User: The target is a bacterial gamma-glutamylcyclotransferase AIG2-like domain-containing protein, and the binder is an 87-residue minibinder.

Target: MADPPLDGLDDVLHLVAAANAARRAGAHDDEAERRLELRFGTSRTLAVYGTLAPGRSNHHVVAPLGGTWTHGVVEGDLFPVGWGAIQGYPAFLPRSGGPDVAVHVLTSPRLPHAWPELDRFEGAEYRRLLIPVYEPDTASARRLSTVANLYAAADAAPETP

Starting design: ERKFSEYSEQNRKAIMKIFLKNFKRNMEQYKDDPEMRKVYYGKFAENLGEMVPSLAEEIEELRELAEKGDLEGFEKLMIKLAEKLAS

Backbone model:
């Protein structure tokens, strides 16, 4: 039986929230994850705001995966910890409707086999969550580009306005 | 931009876990370079003092340890403070 189409942003946001609630609990919401995978290829998609990005100090970790890089925006709080981006790893805290944070988005067929190593590299202080990625530079309406995996502060709960 | 004090208690702890990770990585990266350790330790103390103003006395103690070259004492105190805030 084919799933109903994801008709709007609200449907996507509900599935993302469900998938992430399960991930935060150390579980997996198979149905939410499957529906997001079918539309967005989430298992092949990584958004980065930190040292893994092109030109940054740890880009070599993802460079062998090849694929394509695009630009995007995620919503949340990017808290710089330490003396800046060169030596520190920022804390990202997802918040729908929060400030825009620029990301680079990697799409690669090699990502599904790389997640265990990436999880190990990022460490226990981060958790891999799903996040809506919006098109950059939209003057009028926020437009969904894709849904990606992103490493956020591990024990963070969603902040409310 | 949101100040550290404006986050929930749970999210402040999550931020502090990353602060501690960054400090420990810096300790290892510059373990054989005491001048760079002193420079970066000063930056970590400054950042912690801005995040948690109630630690002003502890931040002064950190500065004094760095000034007299007691970098191991600095490390012990910084880790103690950060672990307490992250727990």
């Amino acid at each position: 039986m084919a799933d109903p189409p994801l008709d709007g942003l609200d449907d996507v946001l509900h599935l993302v929230a469900a998938a992430n609630a399960a991930r935060r609990a150390g579980a997996h919401d198979d149905e939410a994850e499957r529906r997001l995978e079918l539309r967005f290829g989430t298992s092949r998609t990584l958004a980065v705001y930190g040292t893994l990005a092109p030109g940054r100090s740890n880009h070599h970790v993802v460079a062998p995966l090849g694929g394509t890089w695009t630009h995007g925006v995620v919503e949340g709080d990017l808290f710089p910890v330490g003396w800046g981006a060169i030596q520190g790893y920022p804390a990202f805290l997802p918040r729908s409707g929060g400030p825009d944070v620029a990301v680079h988005v990697l799409t690669s067929p090699r990502l599904p086999h790389a997640w265990p190593e990436l999880d190990r590299f990022e460490g226990a202080e981060y958790r891999r969550l799903l996040i809506p990625v919006y098109e950059p530079d939209t003057a009028s309406a926020r437009r969904l580009s894709t849904v990606a995996n992103l490493y956020a502060a591990a024990d963070a709960a969603p902040e409310t306005p | 931009e949101r100040k550290f004090s404006e986050y929930s208690e749970q999210n402040r702890k999550a931020i502090m876990k990353i602060f501690l990770k960054n400090f420990k990585r810096n300790m290892e990266q510059y373990k054989d370079d005491p001048e760079m350790r002193k420079v970066y330790y000063g930056k970590f103390a400054e950042n912690l003092g801005e995040m948690v103003p109630s630690l002003a006395e502890e931040i002064e103690e950190l500065r004094e340890l760095a000034e007299k070259g007691d970098l191991e004492g600095f490390e012990k105190l910084m880790i103690k403070l950060a672990e307490k805030l992250a727990s």

How does the design sit?

Advisor: Its first helix lays I15 against target F79 and L93, and I18 against target V81, A91, Y126 and A153. Its second helix meets the target loop around W83, while its N-terminal loop reaches target D77, F79 and E159. All structures and binding effects here are computed, not measured.

User: Call the running best the parent. What is the expected binding outcome of N47Q?

Advisor: Probably improved binding. In helix 2, N47 packs against target G82 and hydrogen-bonds to its backbone. Glutamine keeps that bond and adds one to the backbone of target P80, plausibly because its extra methylene gives the amide more reach. The swap enters the parent.

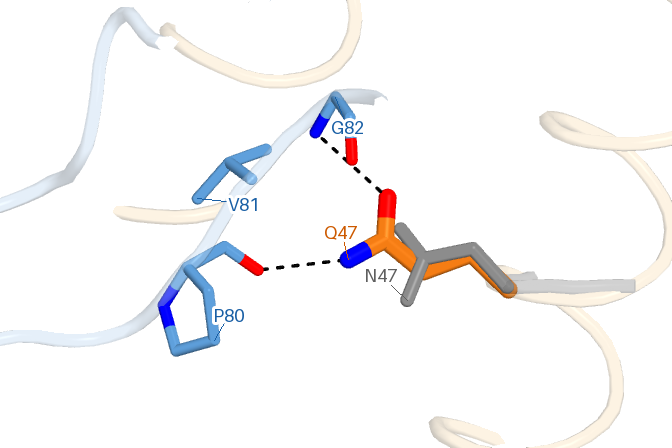
N47Q beside target P80, V81 and G82, with the old side chain gray, the new one orange and target residues blue. Each close-up shows one of several predicted models, with close polar atoms joined by dashes; the text follows the consensus of the predictions, so the two can differ.

User: Does binding rise after K21M and K43E?

Advisor: Yes, it is predicted to rise. In helix 1, K21 has a salt bridge to target E125 and a bond to the E122 backbone. Methionine trades these for packing against target Y89, E125 and Y126, where the rings may suit a nonpolar chain. In helix 2, position 43 leaves target W83 and bonds to the G84 backbone. Both swaps carry forward, their separate effects unknown.

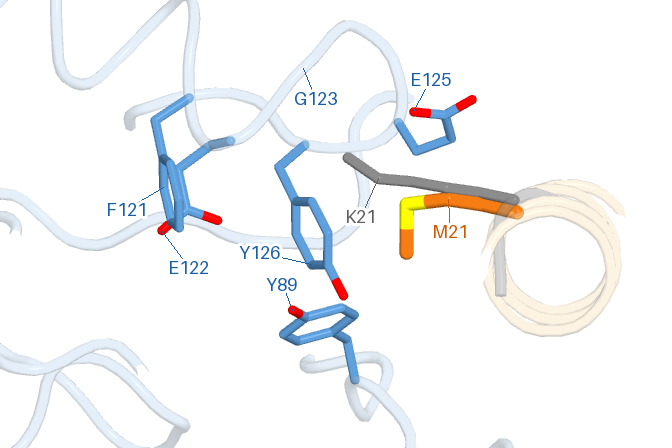
K21M beside target Y89, E122, E125 and Y126.

User: Give me a call on R2H, S8R and N22S: keep, cut, or indifferent?

Advisor: Cut; predicted binding worsens sharply. Histidine loses R2's salt bridges to target D77 and E159, and arginine loses S8's hydrogen bonds to target E159. S22 still bonds to the target Y89 backbone but no longer touches W83 or G88. Loosening the binder's loop and helix together may explain the drop.

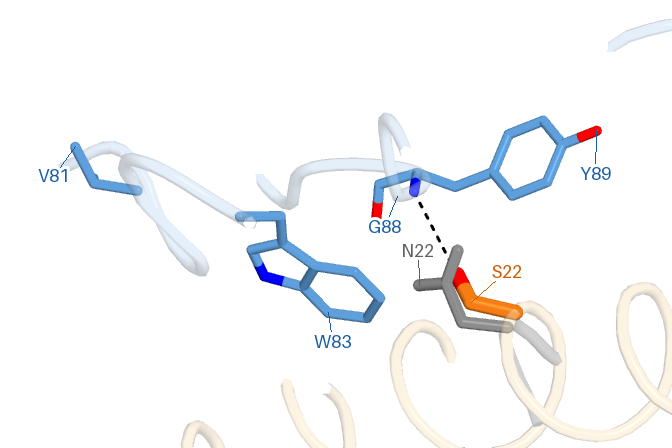
N22S beside target W83, G88 and Y89.

User: Up, down, or flat: how do Q10Y, N11A and A14K affect binding?

Advisor: Far down, in the prediction. In the parent, Q10 bonds to the target D155 backbone, N11 bonds to target A157 and E159, and A14 rests on target D155 and A156. The variant cannot be placed reliably, so its contacts are unknown. Removing two amides while enlarging a small residue may spoil the fit of helix 1 along this loop.

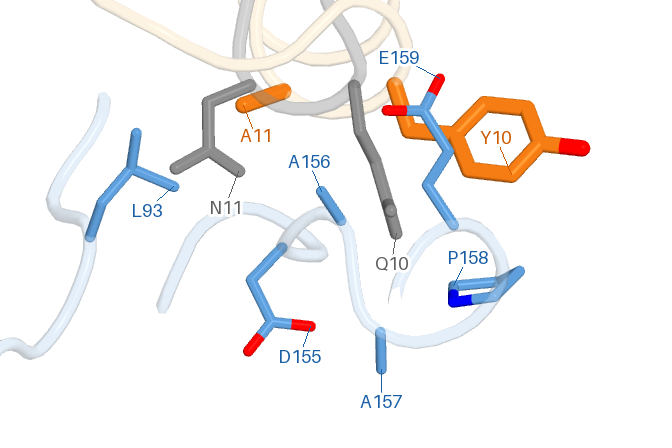
Q10Y and N11A beside target L93 and D155 through E159.

User: What should I expect from R2F, S8R and E43W?

Advisor: Probably much diminished binding. F2 and R8 only graze the target, giving up the polar links to its D77 and E159. W43 trades a bond to target G84 for packing on V81, G82 and W83, while binder Y40 loses its contact with that tryptophan. The new packing apparently cannot offset the losses, so the parent stands.

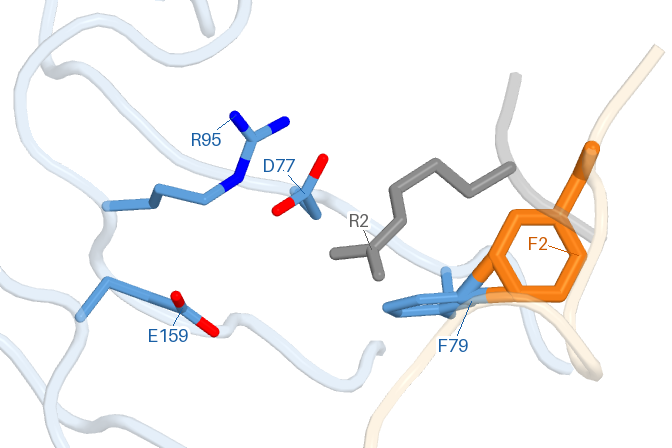
R2F beside target D77, F79, R95 and E159.

User: Determine whether binding rises after Y7H, N22Y and Y30V.

Advisor: No, it is predicted to fall. H7 keeps target D77 but loses F79, as does binder F4. Y22 retains the bond to the target Y89 backbone, with packing shifted from W83 and Y89 toward V81. Position 30 makes no lasting contact either way. Poorer coverage of the target's F79 ring is one possible cause.

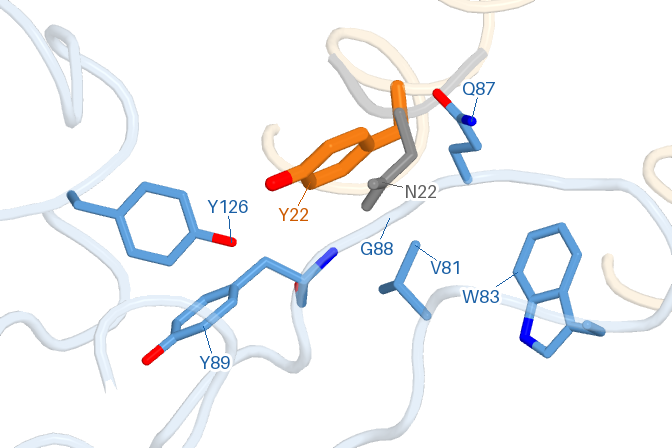
N22Y beside target V81, W83, G88 and Y89.

User: Keep, cut, or indifferent on Y7F, Y30F and Y40L?

Advisor: Keep; modelled binding improves. F7 holds target D77 and F79 and adds L93, suggesting that a ring without the hydroxyl suits this largely nonpolar patch. Position 40 moves from target W83 to I86, a natural partner for leucine, while F30 stays off the interface. All three join the parent, although binder E43 loses its bond to target G84.

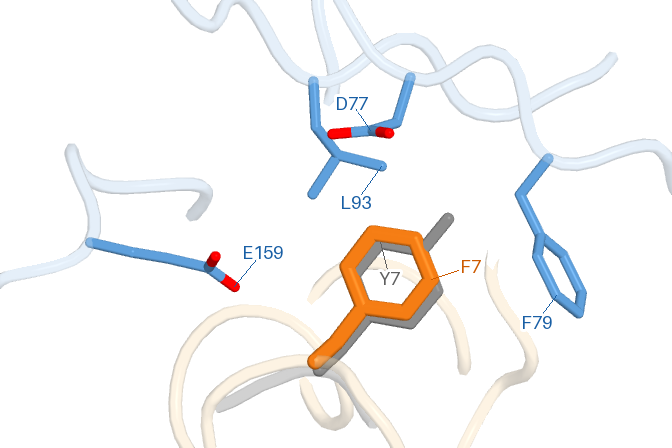
Y7F beside target D77, F79 and L93.

User: Is binding up, down, or flat with L40F, E43K and Q47N?

Advisor: Down steeply, as computed. F40 turns from target I86 back to W83, and K43, like the glutamate it replaces, only brushes the target. N47 keeps the bond to target G82 but loses the P80 bond and packing on V81 and W83. That fits the first round's preference for glutamine, though the other swaps may share the blame.

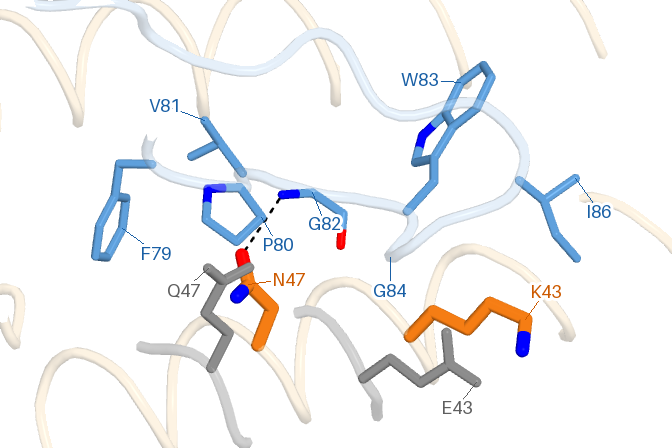
Q47N and E43K beside target P80, G82, W83 and G84.

User: What is the expected outcome of M36E and E50Q?

Advisor: Probably unchanged binding. Position 36 has no stable target contact before or after. Q50 loses E50's packing against target W83, which suggests that contact matters little here. Neither swap is carried forward.

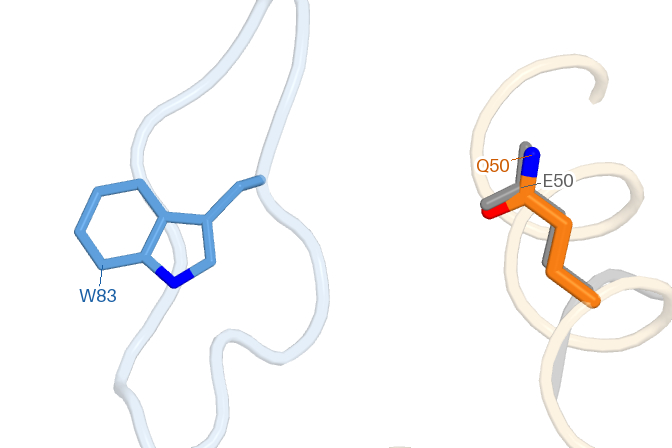
E50Q beside target W83.

User: Does binding rise with F7N and K17A?

Advisor: No, the prediction falls a long way. The swaps remove the ring that lies on target D77, F79 and L93, and the lysine that pairs with target D155. No trustworthy pose emerges, so blaming lost packing or lost charge pairing is only an inference from the parent.

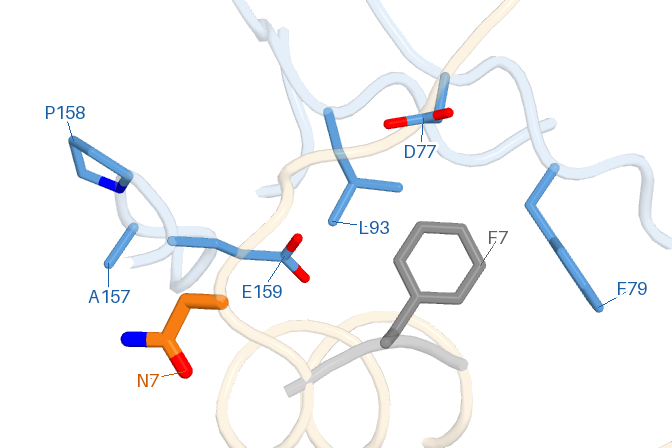
F7N, with the variant laid onto the parent's pose, beside target D77, F79 and L93.

User: Your call on F19I: keep, cut, or indifferent?

Advisor: Cut; expected binding is much worse. F19 only skims target V81, and isoleucine actually packs against it more fully. Elsewhere, however, binder Q47 loses both bonds to target P80 and G82, and binder F7 loses target L93. The phenylalanine may brace the binder so that other residues line up, a job the smaller, branched isoleucine may do poorly.

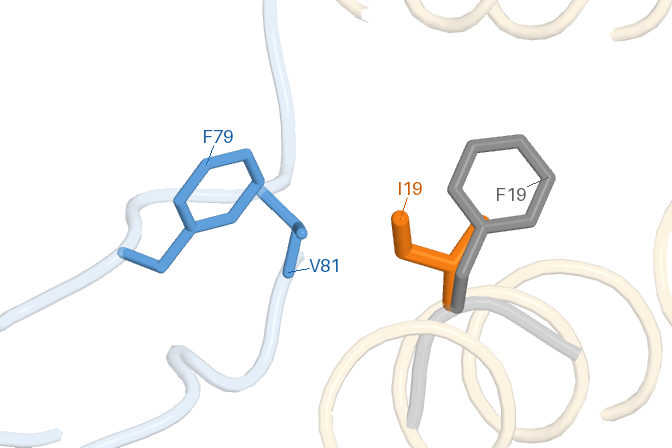
F19I beside target F79 and V81.

User: Up, down, or flat for R2Q, N26Y and P34A?

Advisor: Up, by the prediction. N26 hardly reaches target I86, whereas tyrosine packs against it and bonds to the target Q87 backbone. Q2 gives up the salt bridges to target D77 and E159, and position 34 remains out of contact. Y26 is a plausible source of the gain, though it is not tested alone, and R2's salt bridges look dispensable. All three swaps enter the parent.

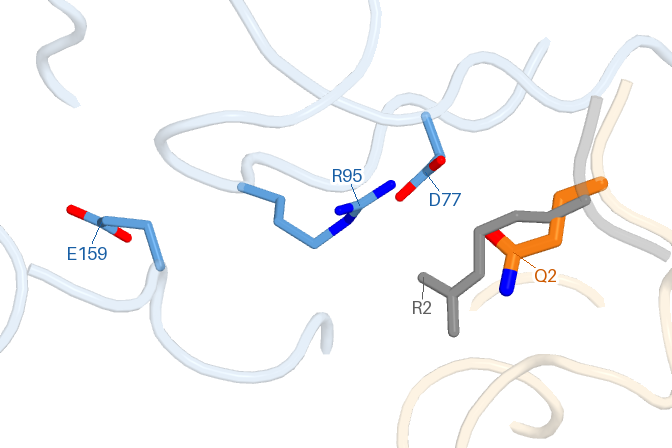
R2Q beside target D77, R95 and E159.

User: What outcome is expected for I18H, Q47F and M51F?

Advisor: Probably far weaker binding. In the parent, I18 sits on target A91, Y126 and A153, Q47 bonds to target P80 and G82, and M51 touches target F79. The variant has no dependable placement. Histidine may be too polar for its patch, a phenylalanine side chain cannot replace Q47's hydrogen bonds, and F51 may crowd its site.

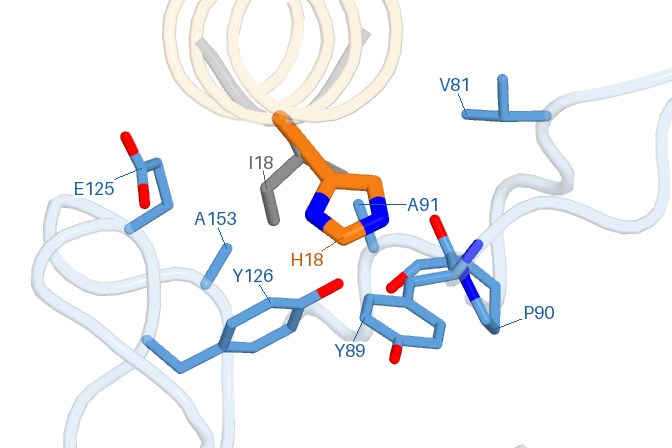
I18H, with the variant laid onto the parent's pose, beside target A91, Y126 and A153.

User: Determine whether binding rises after A14K, R25W and Y26F.

Advisor: No, modelled binding falls sharply. K14 gains wider packing and a salt bridge to target D155, but binder Q10 and N11 lose their bonds to the target D155 and A157 backbone. W25 stays on target Y89, and F26 keeps target I86 but lacks the hydroxyl to bond with Q87. Both rounds containing A14K fare badly, hinting that this position needs to be small.

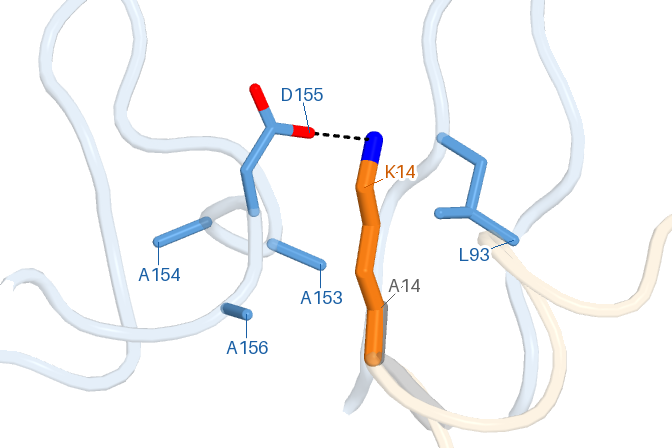
A14K beside target L93, A153, A154 and D155.

User: Keep, cut, or indifferent on Q10K and N22M?

Advisor: Cut; predicted binding worsens greatly. K10 touches target D155 and A157, and M22 touches target V81, G82, G88 and Y89, but the amides' bonds to the D155 and Y89 backbone are gone. Binder E43 also loses its hold on target I86. Packing seems a poor substitute for those hydrogen bonds.

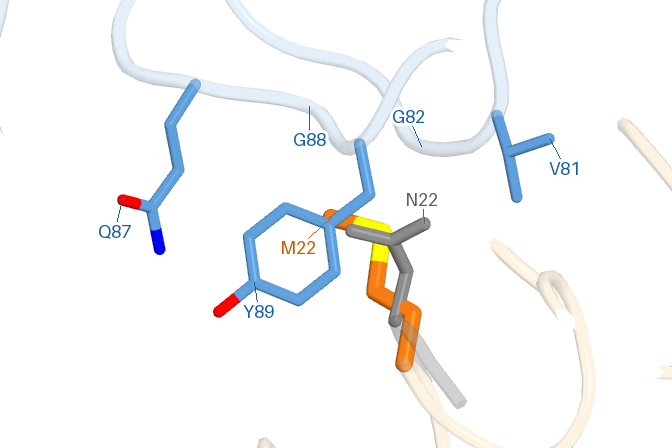
N22M beside target V81, G82, G88 and Y89.

User: Which design comes out best overall?

Advisor: The one carrying R2Q, Y7F, K21M, N26Y, Y30F, P34A, Y40L, K43E and N47Q. It is predicted to bind far better than the start, with a confidently modelled interface.

Final design: EQKFSEFSEQNRKAIMKIFLMNFKRYMEQFKDDAEMRKVLYGEFAEQLGEMVPSLAEEIEELRELAEKGDLEGFEKLMIKLAEKLAS

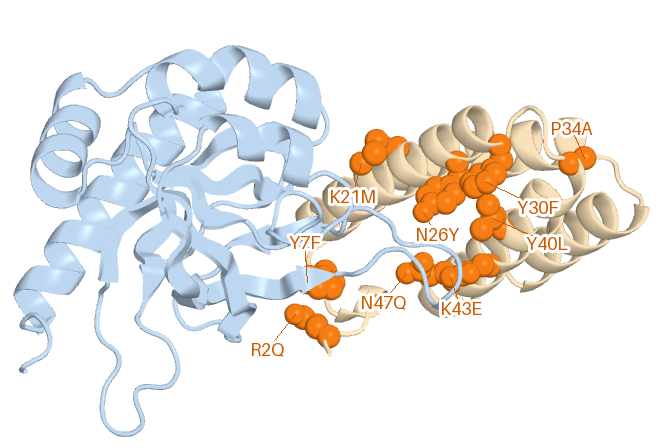
The final complex, with the target pale blue, the binder pale orange and side chains that differ from the start as orange spheres.

User: What does this target want from a binder?

Advisor: The predictions favor nonpolar side chains over the target's strands and nearby rings: binder F4, F7, I15 and M51 around target F79, and binder I18 and M21 around target Y126.

Along the target's loops, they favor side chains that hydrogen-bond to backbone: the amides of binder Q10, N11, N22 and Q47, along with Y26 and E43, with L40 packing on target I86 nearby. Glutamine over asparagine at 47 and phenylalanine over isoleucine at 19 are the firmest preferences, since each rests on a single swap; the others come from grouped swaps.

The predictions argue against removing those amides, putting polar residues at binder 7 or 18, or placing long, positive side chains at 8 or 14. Salt bridges appear less important, since designs that give them up at binder 2 and 21 are still predicted to improve.